The target is a PilZ domain-containing protein from Bacillaceae, and the binder is a nanobody of 118 residues, numbered sequentially along the chain shown.

Target sequence: MRYKREEAFRFQFRTPLEATVKIIHLNRKKQETPSFPAAIMDISPNGTKFKSPMDIAIDENQYLMEISFNLDEKSIRMLGEPVWKKSVGSHSIYGFNGLEDEQTRCEIIQALKEYSKKLYHDLKTKQ

Starting nanobody sequence: QVQLVESGGGLVRPGGSLRLSCAASGSGVDFSNMGWYRQAPGKQRELVARIFLVGYPVYADSVKGRFTISRDNAKNAVYLQMNSLKPEDTAVYYCNAMERSEDHEEYWGQGTQVTVSS

Here is the predicted structure of the unmutated complex.
Amino acid sequence: MRYKREEAFRFQFRTPLEATVKIIHLNRKKQETPSFPAAIMDISPNGTKFKSPMDIAIDENQYLMEISFNLDEKSIRMLGEPVWKKSVGSHSIYGFNGLEDEQTRCEIIQALKEYSKKLYHDLKTKQ
Amino acid sequence: QVQLVESGGGLVRPGGSLRLSCAASGSGVDFSNMGWYRQAPGKQRELVARIFLVGYPVYADSVKGRFTISRDNAKNAVYLQMNSLKPEDTAVYYCNAMERSEDHEEYWGQGTQVTVSS
Repeated sequence: MRYKREEAFRFQFRTPLEATVKIIHLNRKKQETPSFPAAIMDISPNGTKFKSPMDIAIDENQYLMEISFNLDEKSIRMLGEPVWKKSVGSHSIYGFNGLEDEQTRCEIIQALKEYSKKLYHDLKTKQ
Repeated sequence: QVQLVESGGGLVRPGGSLRLSCAASGSGVDFSNMGWYRQAPGKQRELVARIFLVGYPVYADSVKGRFTISRDNAKNAVYLQMNSLKPEDTAVYYCNAMERSEDHEEYWGQGTQVTVSS
């Protein structure tokens, strides 16, 4: 029987969150490439779903990537690897598996909770 | 159906070495990253080391320079060479692997005990 980890939660952004992605390794070779733009559609402590106009050949190559974004005034960097791709018009949607130590995962959860509180407060005060 | 099978735990004196091994049983499984976590009694489970498909390793600060993670992608196996062991390394060590799928499925081994004692 498969043993599954329960995801604490997955947060879906109403407006995708601006991010940048940097390729750290292509196959076994370290890369020194400029970052490229992405937008995070959802996030959990273990990974993201993001979209980008950059077409990455994940079926042919192995990538290690770093996704960087700001959440609740915190700069977060997640190291991980793309695991699936769906092409949609002029862009692609990627599934991204990142594994962080337990402290970093707790920090992401805390930042998402604070972000959600501020968003709820803002909606309530503007009505 | 996939199971992670761990081996190599045991009792060792401080300064000694152990090598943990973990292999997946079953067919058709494609893993992205694999790694080792540990949990001492009364403590939170913590990351020890992980290794991405490209072979890039990440280590907890407490084990850097003493532990080495490696993987064999053809065998769906991950290894942890533990050198210069200390009493604070005493814990149950768990193998972990993430499936390359849309569901981000994660697998855990049953754990193997490592005890470092005089």

All structures and binding outcomes described here are computed by models, not measured, and should not be taken as experimental findings.

Trial 1 combines two CDR2 edits, F to I at position 52 and L to I at position 53. The pair is predicted to be beneficial, a plain gain, and becomes the baseline. In the starting design, F52 lies against target residues L64, L79, G80 and E81; I52 touches L64, E81 and L99 instead. I53 keeps the contact with Q62 but loses its backbone hydrogen bond to E81. Elsewhere, V58 gains a contact with D101 and the R100 side chain a hydrogen bond to the backbone of P82, while N33 loses its backbone bond to E81 and M98 its contact with N97. A likely reading is that a compact aliphatic side chain is enough for this greasy patch, though the two edits are not separated.

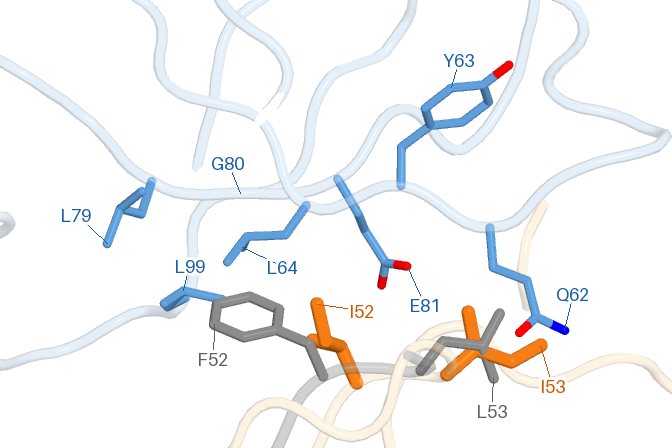
Close-up of F52I and L53I near target residues Q62, L64, E81 and L99, with the old side chains in gray, the new ones in orange and the target in blue. Only one of the repeated predictions is pictured each time, with dashes for its possible hydrogen bonds; the text counts only contacts that most of the models share.

Trial 2 pairs V to F at position 54 in CDR2 with E to W at position 106 in CDR3. The combination is predicted to destabilize the complex by a large margin, and the baseline stands. There, V54 rests on target residues N27 and Q62, while E106 pairs with Y3 backbone to backbone and forms a salt bridge with R5. With both edits, the model finds no placement it can trust, so no new contacts can be read. Two large aromatic residues may be hard to fit here, and W106 also gives up the charge that matches R5. Which edit does the harm is unresolved.

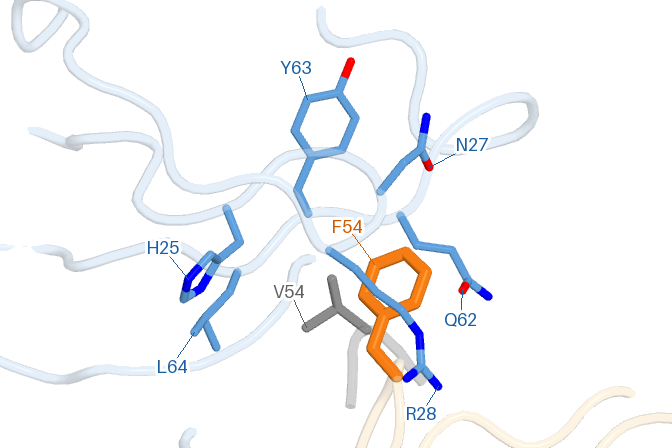
Close-up of V54F beside target residues N27, R28, Q62 and Y63.

Trial 3 makes a single CDR2 edit, G to W at position 55. It is predicted to be strongly deleterious, and the baseline is unchanged. G55 has only a marginal contact with target residue R28, and the modelled complex with W55 is not reliable enough to show what replaces it. Glycine has no side chain, so the probable problem is bulk: tryptophan adds the largest side chain of all at a point close to the target.

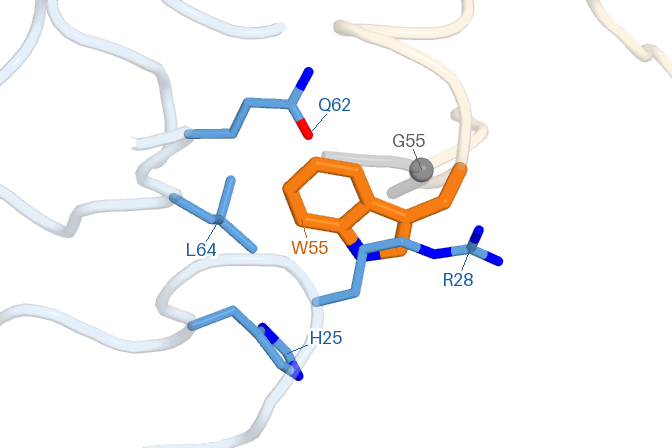
Close-up of G55W near target residues H25, R28, Q62 and L64.

Trial 4 changes two CDR2 residues, R to D at position 50 and G to E at position 55. Together they are predicted to be highly deleterious, so the baseline remains. R50 packs against target residue E100 and forms a salt bridge with it, despite having the like-charged R5 nearby. No dependable pose emerges for the double variant. Reversing the charge at position 50 would set D50 against E100, negative facing negative, which plausibly accounts for part of the loss. G55E may contribute too, and the trial cannot divide the effect.

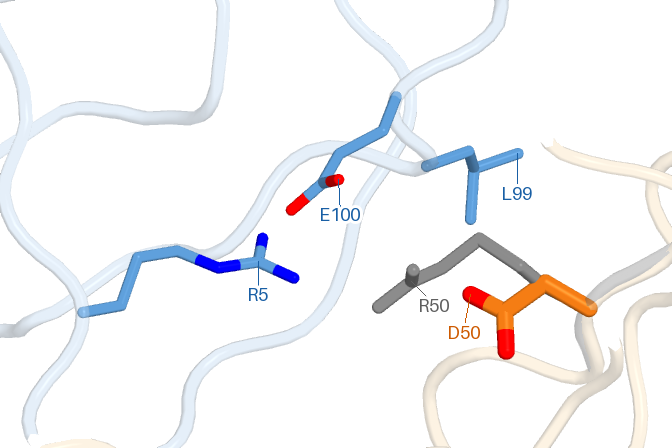
Close-up of R50D, laid onto the earlier design's pose, with target residues R5, L99 and E100.

Trial 5 tests R to H at position 100 in CDR3. The edit is predicted to destabilize the complex severely and is not carried forward. In the baseline, the R100 side chain hydrogen-bonds to the backbone of target residues I58 and P82 and packs on V83. H100 keeps only the V83 contact, and the salt bridge between the binder's E102 and the target's K86 disappears as well. The shorter histidine probably cannot replace arginine's long, polar reach.

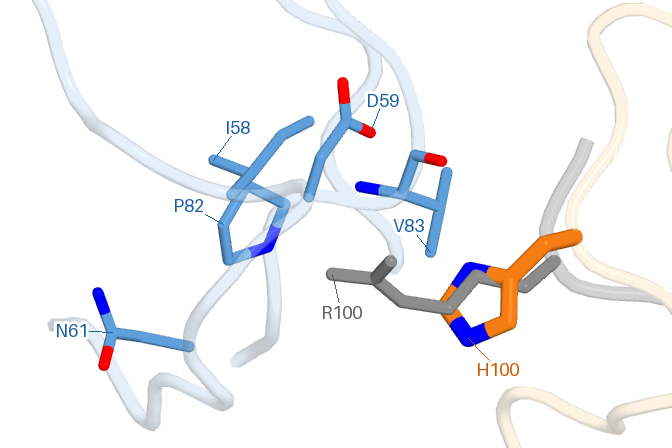
Close-up of R100H near target residues I58, P82 and V83.

Trial 6 joins I to R at position 52 in CDR2 with E to Q at position 105 in CDR3. The pair is predicted to be deleterious, and the baseline holds. R52 does find partners: it stays against target residues E81 and L99, its side chain hydrogen-bonds to the backbone of G98, and it forms a salt bridge with E100. It gives up L64, however. Q105 still touches R2 but, being neutral, cannot keep the salt bridge E105 makes there. V58 also loses L99 and D101, and E106 its backbone pairing with Y3. The new polar contacts evidently do not offset the combined losses, whose shares remain unknown.

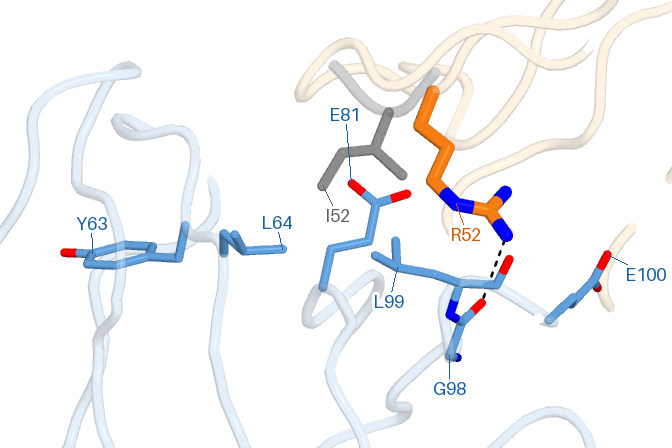
Close-up of I52R with target residues L64, E81, G98, L99 and E100.

Trial 7 brings together Y to I at position 56 in CDR2 and E to Y at position 106 in CDR3. This double edit is predicted to be deleterious, with a large effect, and the baseline stays in place. Y56 lies on target residues L64 and L99, and E106 holds Y3 through the backbone and R5 through a salt bridge. The variant's pose is too uncertain to compare contact by contact. Neutral tyrosine cannot replace the charge pairing with R5, a plausible cost, but the loss of the aromatic ring at position 56 may matter equally.

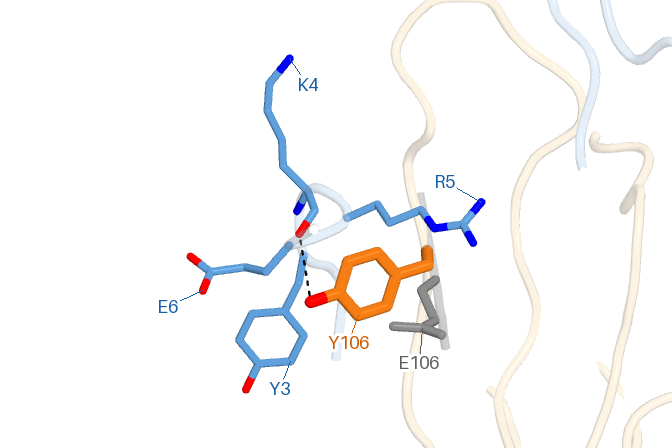
Close-up of E106Y near target residues Y3, K4 and R5.

Trial 8 substitutes I for S at position 32 in CDR1. The edit is predicted to be deleterious, to a moderate degree, and the baseline is kept. S32 sits lightly near target residues E81, V83 and N97. I32 packs more firmly on V83, yet the salt bridge between the binder's E106 and the target's R5 is lost elsewhere. Isoleucine suits V83 but offers nothing polar to E81 or N97, which may be why the added packing does not pay.

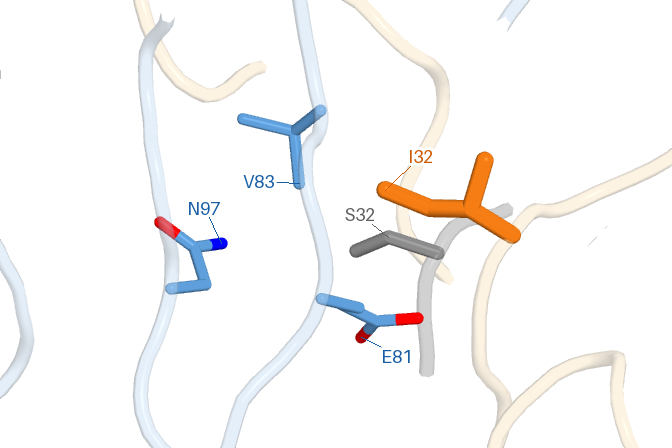
Close-up of S32I with target residues E81, V83 and N97.

Trial 9 introduces S to R at position 101 in CDR3. Its predicted effect is neutral, and the baseline does not change. S101 only grazes target residues V83 and W84, and R101 only grazes W84. Despite its length and charge, the arginine gains no firm partner, consistent with a side chain that has little part in the interface.

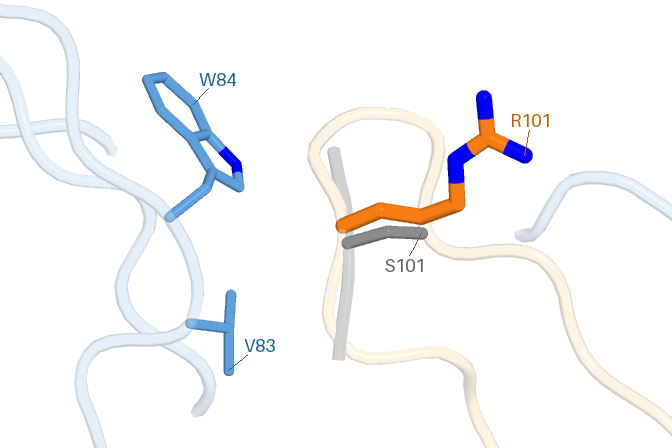
Close-up of S101R near target residues V83 and W84.

Trial 10 trims I to V at position 52 in CDR2. This edit, too, is predicted to be neutral, and I52 remains in the baseline. I52 touches target residues L64, E81 and L99, whereas V52 is left with E81 alone. The contacts suggest a loss that the prediction does not show. Both side chains are compact and aliphatic, so the change in character is small.

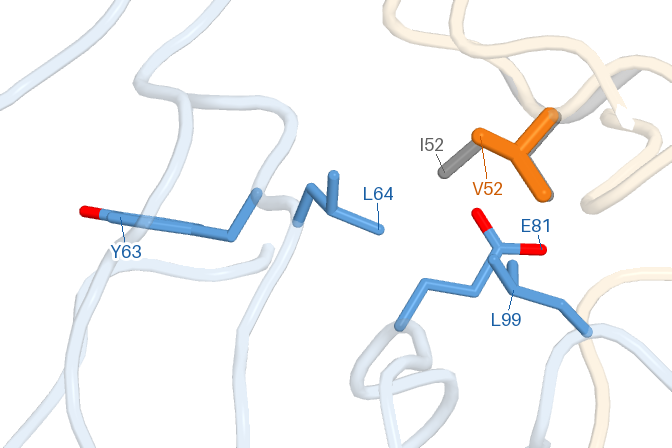
Close-up of I52V with target residues L64, E81 and L99.

Trial 11 replaces D with Y at position 103 in CDR3. The prediction is again neutral, and the baseline carries on as before. D103 has only a slight contact with target residue K4, and so does Y103. Swapping a negative charge for an aromatic ring matters little here, presumably because neither side chain engages K4 closely.

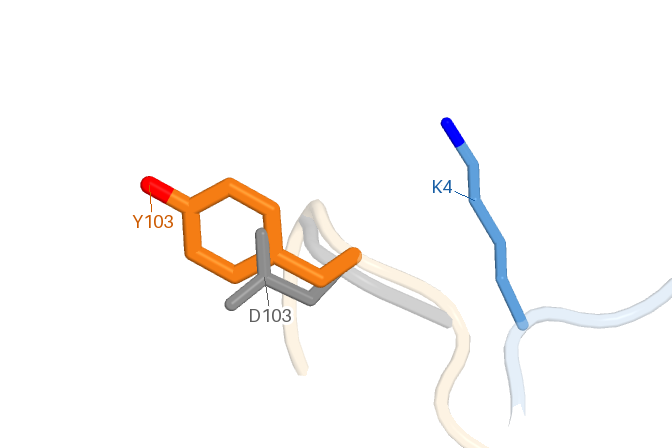
Close-up of D103Y beside target residue K4.

Trial 12 exchanges V for S at position 54 in CDR2. The edit is predicted to stabilize the complex, with a large gain, and S54 enters the baseline. V54 packs on target residues N27 and Q62. S54 keeps Q62, drops N27 and forms backbone hydrogen bonds to R28 and E81. In CDR1, S32 now packs on V83 and hydrogen-bonds to N97, while the N33 side chain bonds to the backbone of G98. Two contacts go: I52 with L64, and R100 with the backbone of P82. The smaller side chain probably lets the loop sit closer, so that its backbone can pair with the target.

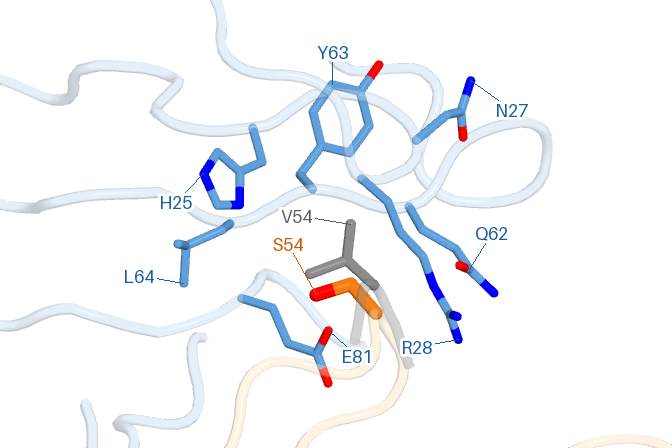
Close-up of V54S near target residues N27, R28, Q62 and E81.

Trial 13 puts Y in place of N at position 33 in CDR1. It is predicted to be deleterious, and N33 stays in the baseline. The contacts do not explain this. Y33 keeps both side-chain hydrogen bonds, to target residue E100 and to the backbone of G98, and adds packing on N97 and E100; R50 even gains a bond to the backbone of L99. Tyrosine is much larger than asparagine, so crowding is possible, but the contacts do not show it.

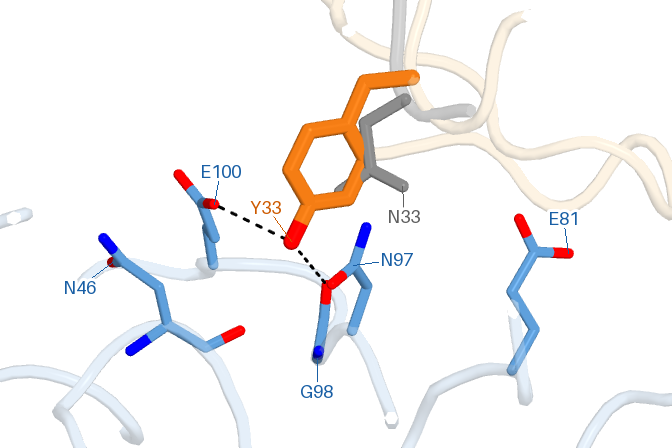
Close-up of N33Y with target residues N97, G98 and E100.

Trial 14 turns S into P at position 101 in CDR3. The edit is predicted to be deleterious, with a large loss, and the baseline is retained. S101 barely meets target residue W84, so little direct contact is at stake, and the variant yields no trustworthy pose. Since arginine is tolerated at this same position, the likelier cause is proline's rigid backbone, which may disturb the shape of CDR3.

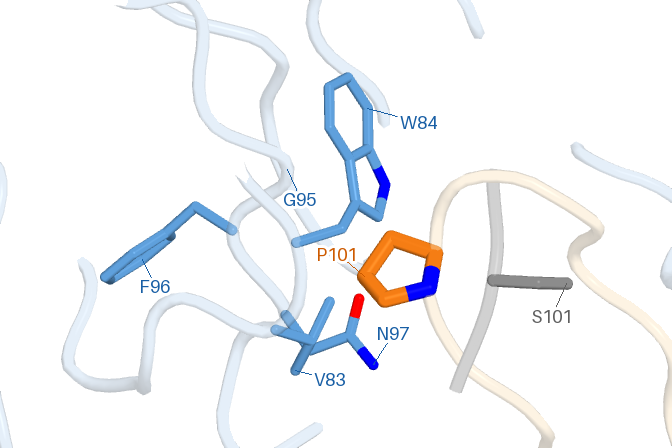
Close-up of S101P, laid onto the earlier design's pose, near target residues V83, W84 and N97.

Trial 15 couples R to Y at position 50 in CDR2 with Y to F at position 107 in CDR3. The pair is predicted to destabilize the complex greatly, leaving the baseline as it is. Y50 still packs on target residue E100 and hydrogen-bonds to its backbone, but the salt bridge is gone. F107 keeps its contact with R2. In CDR1, S32 loses N97, and N33 trades its bonds to E100 and the backbone of G98 for one to N97; the S54 side chain gains a bond to E81. Losing the positive charge opposite E100 is the clearest deficit, though Y107F is not excluded as a contributor.

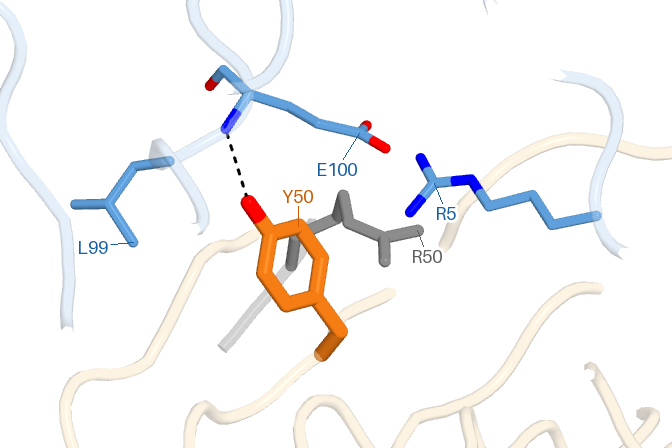
Close-up of R50Y with target residues R5, L99 and E100.

Trial 16 swaps S for A at position 54 in CDR2. This is predicted to be beneficial, a plain improvement, and A54 joins the baseline. The contacts are the same before and after: backbone hydrogen bonds to target residues R28 and E81, and packing on Q62. They therefore do not account for the gain. The serine hydroxyl has no recorded partner on the target, so burying it may carry a small cost that alanine avoids.

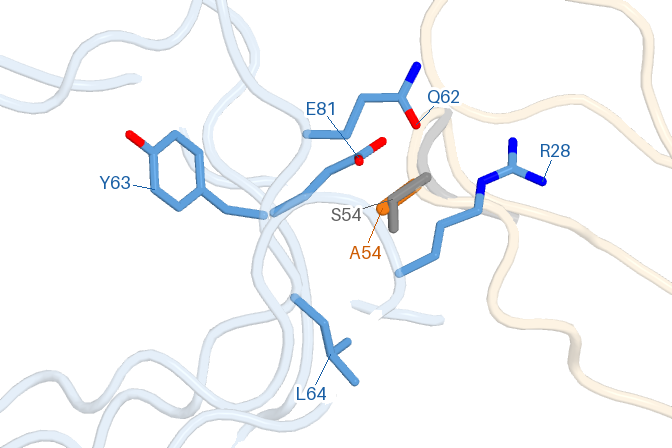
Close-up of S54A near target residues R28, Q62 and E81.

Trial 17 converts E to K at position 106 in CDR3. The change is predicted to be deleterious, and E106 remains in the baseline. E106 pairs with target residue Y3 through the backbone and with R5 through packing and a salt bridge; K106 is left with a faint contact to Y3. In CDR2, G55 gains a backbone hydrogen bond to R28, and Y56 gains a bond to H25 and packing on R28, while A54 loses Q62 and Y56 loses L99. The simplest explanation is charge: lysine and R5 are both positive and should repel.

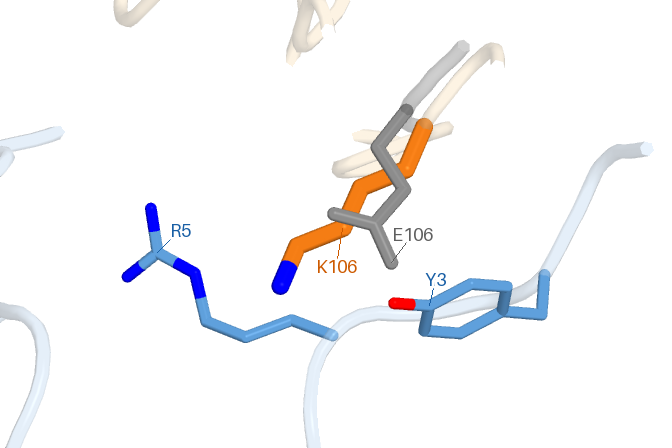
Close-up of E106K with target residues Y3 and R5.

Trial 18 sets A to V at position 54 in CDR2 alongside E to D at position 106 in CDR3. The two are predicted to be strongly deleterious together, and the baseline stays. V54 packs on target residues N27, Q62 and Y63 but loses both backbone hydrogen bonds, to R28 and E81. In CDR1, S32 loses V83 and N97, and N33 loses the backbone of G98. I52 regains L64 and Y56 gains L79, while the binder's D61 comes near its own like-charged E102. D106 keeps every contact that E106 makes. The visible losses therefore point to the bulkier V54, but the shorter D106 is not cleared.

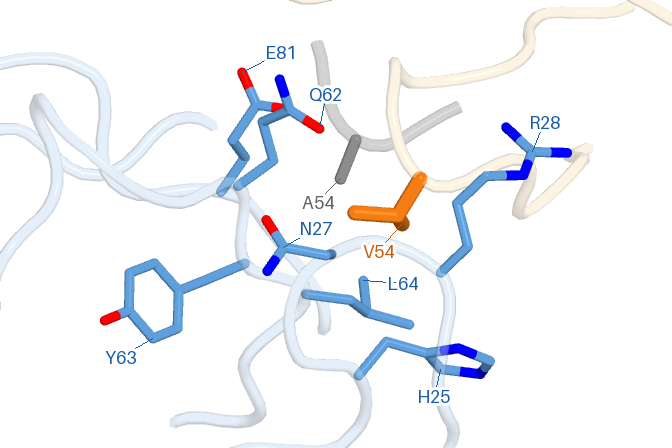
Close-up of A54V near target residues N27, R28, Q62, Y63 and E81.

The best design overall is the one reached in trial 16, which carries F52I, L53I and V54A relative to the start and is predicted to be far better than it.

Final nanobody sequence: QVQLVESGGGLVRPGGSLRLSCAASGSGVDFSNMGWYRQAPGKQRELVARIIIAGYPVYADSVKGRFTISRDNAKNAVYLQMNSLKPEDTAVYYCNAMERSEDHEEYWGQGTQVTVSS

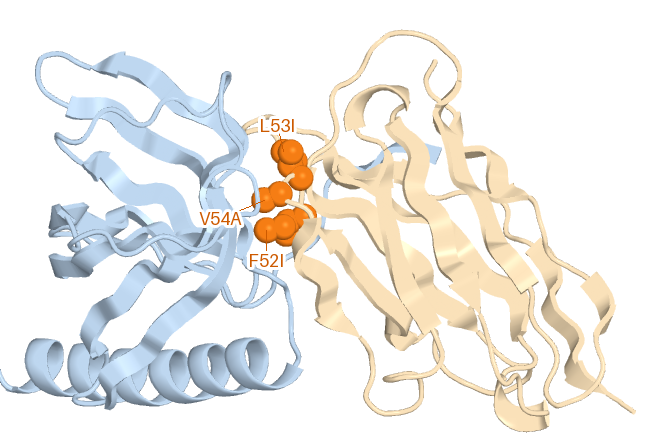
The whole final complex, with the target in pale blue, the binder in pale orange and the side chains that differ from the start as orange spheres.

Overall, the predictions favor a binder that meets this target with small side chains in the middle of CDR2 and well-matched charges around them. Position 54 is the most telling: alanine is preferred, then serine, with valine well behind, and the better two keep backbone hydrogen bonds to R28 and E81. Position 52 favors a compact aliphatic residue, isoleucine or valine, beside E81 and L99. Position 55 is best left as glycine, since tryptophan alone is costly there.

Charge matters at the edges. Position 50 appears to need arginine for E100, although both alternatives were tried alongside other edits. Position 106 favors glutamate facing R5; lysine alone is harmful, while tryptophan, tyrosine and aspartate fail only in combinations. At position 100, arginine's long side chain reaches the target backbone near V83, and histidine does not replace it. In CDR1, serine at 32 and asparagine at 33 are preferred over larger residues.

Positions 101 and 103 tolerate change, but proline at 101 is to be avoided. More broadly, the predictions advise against adding bulk to CDR2 where its backbone meets the target, and against counting new contacts as gains in themselves: I32, Y33 and R52 all make some, and none of those variants improves on its baseline.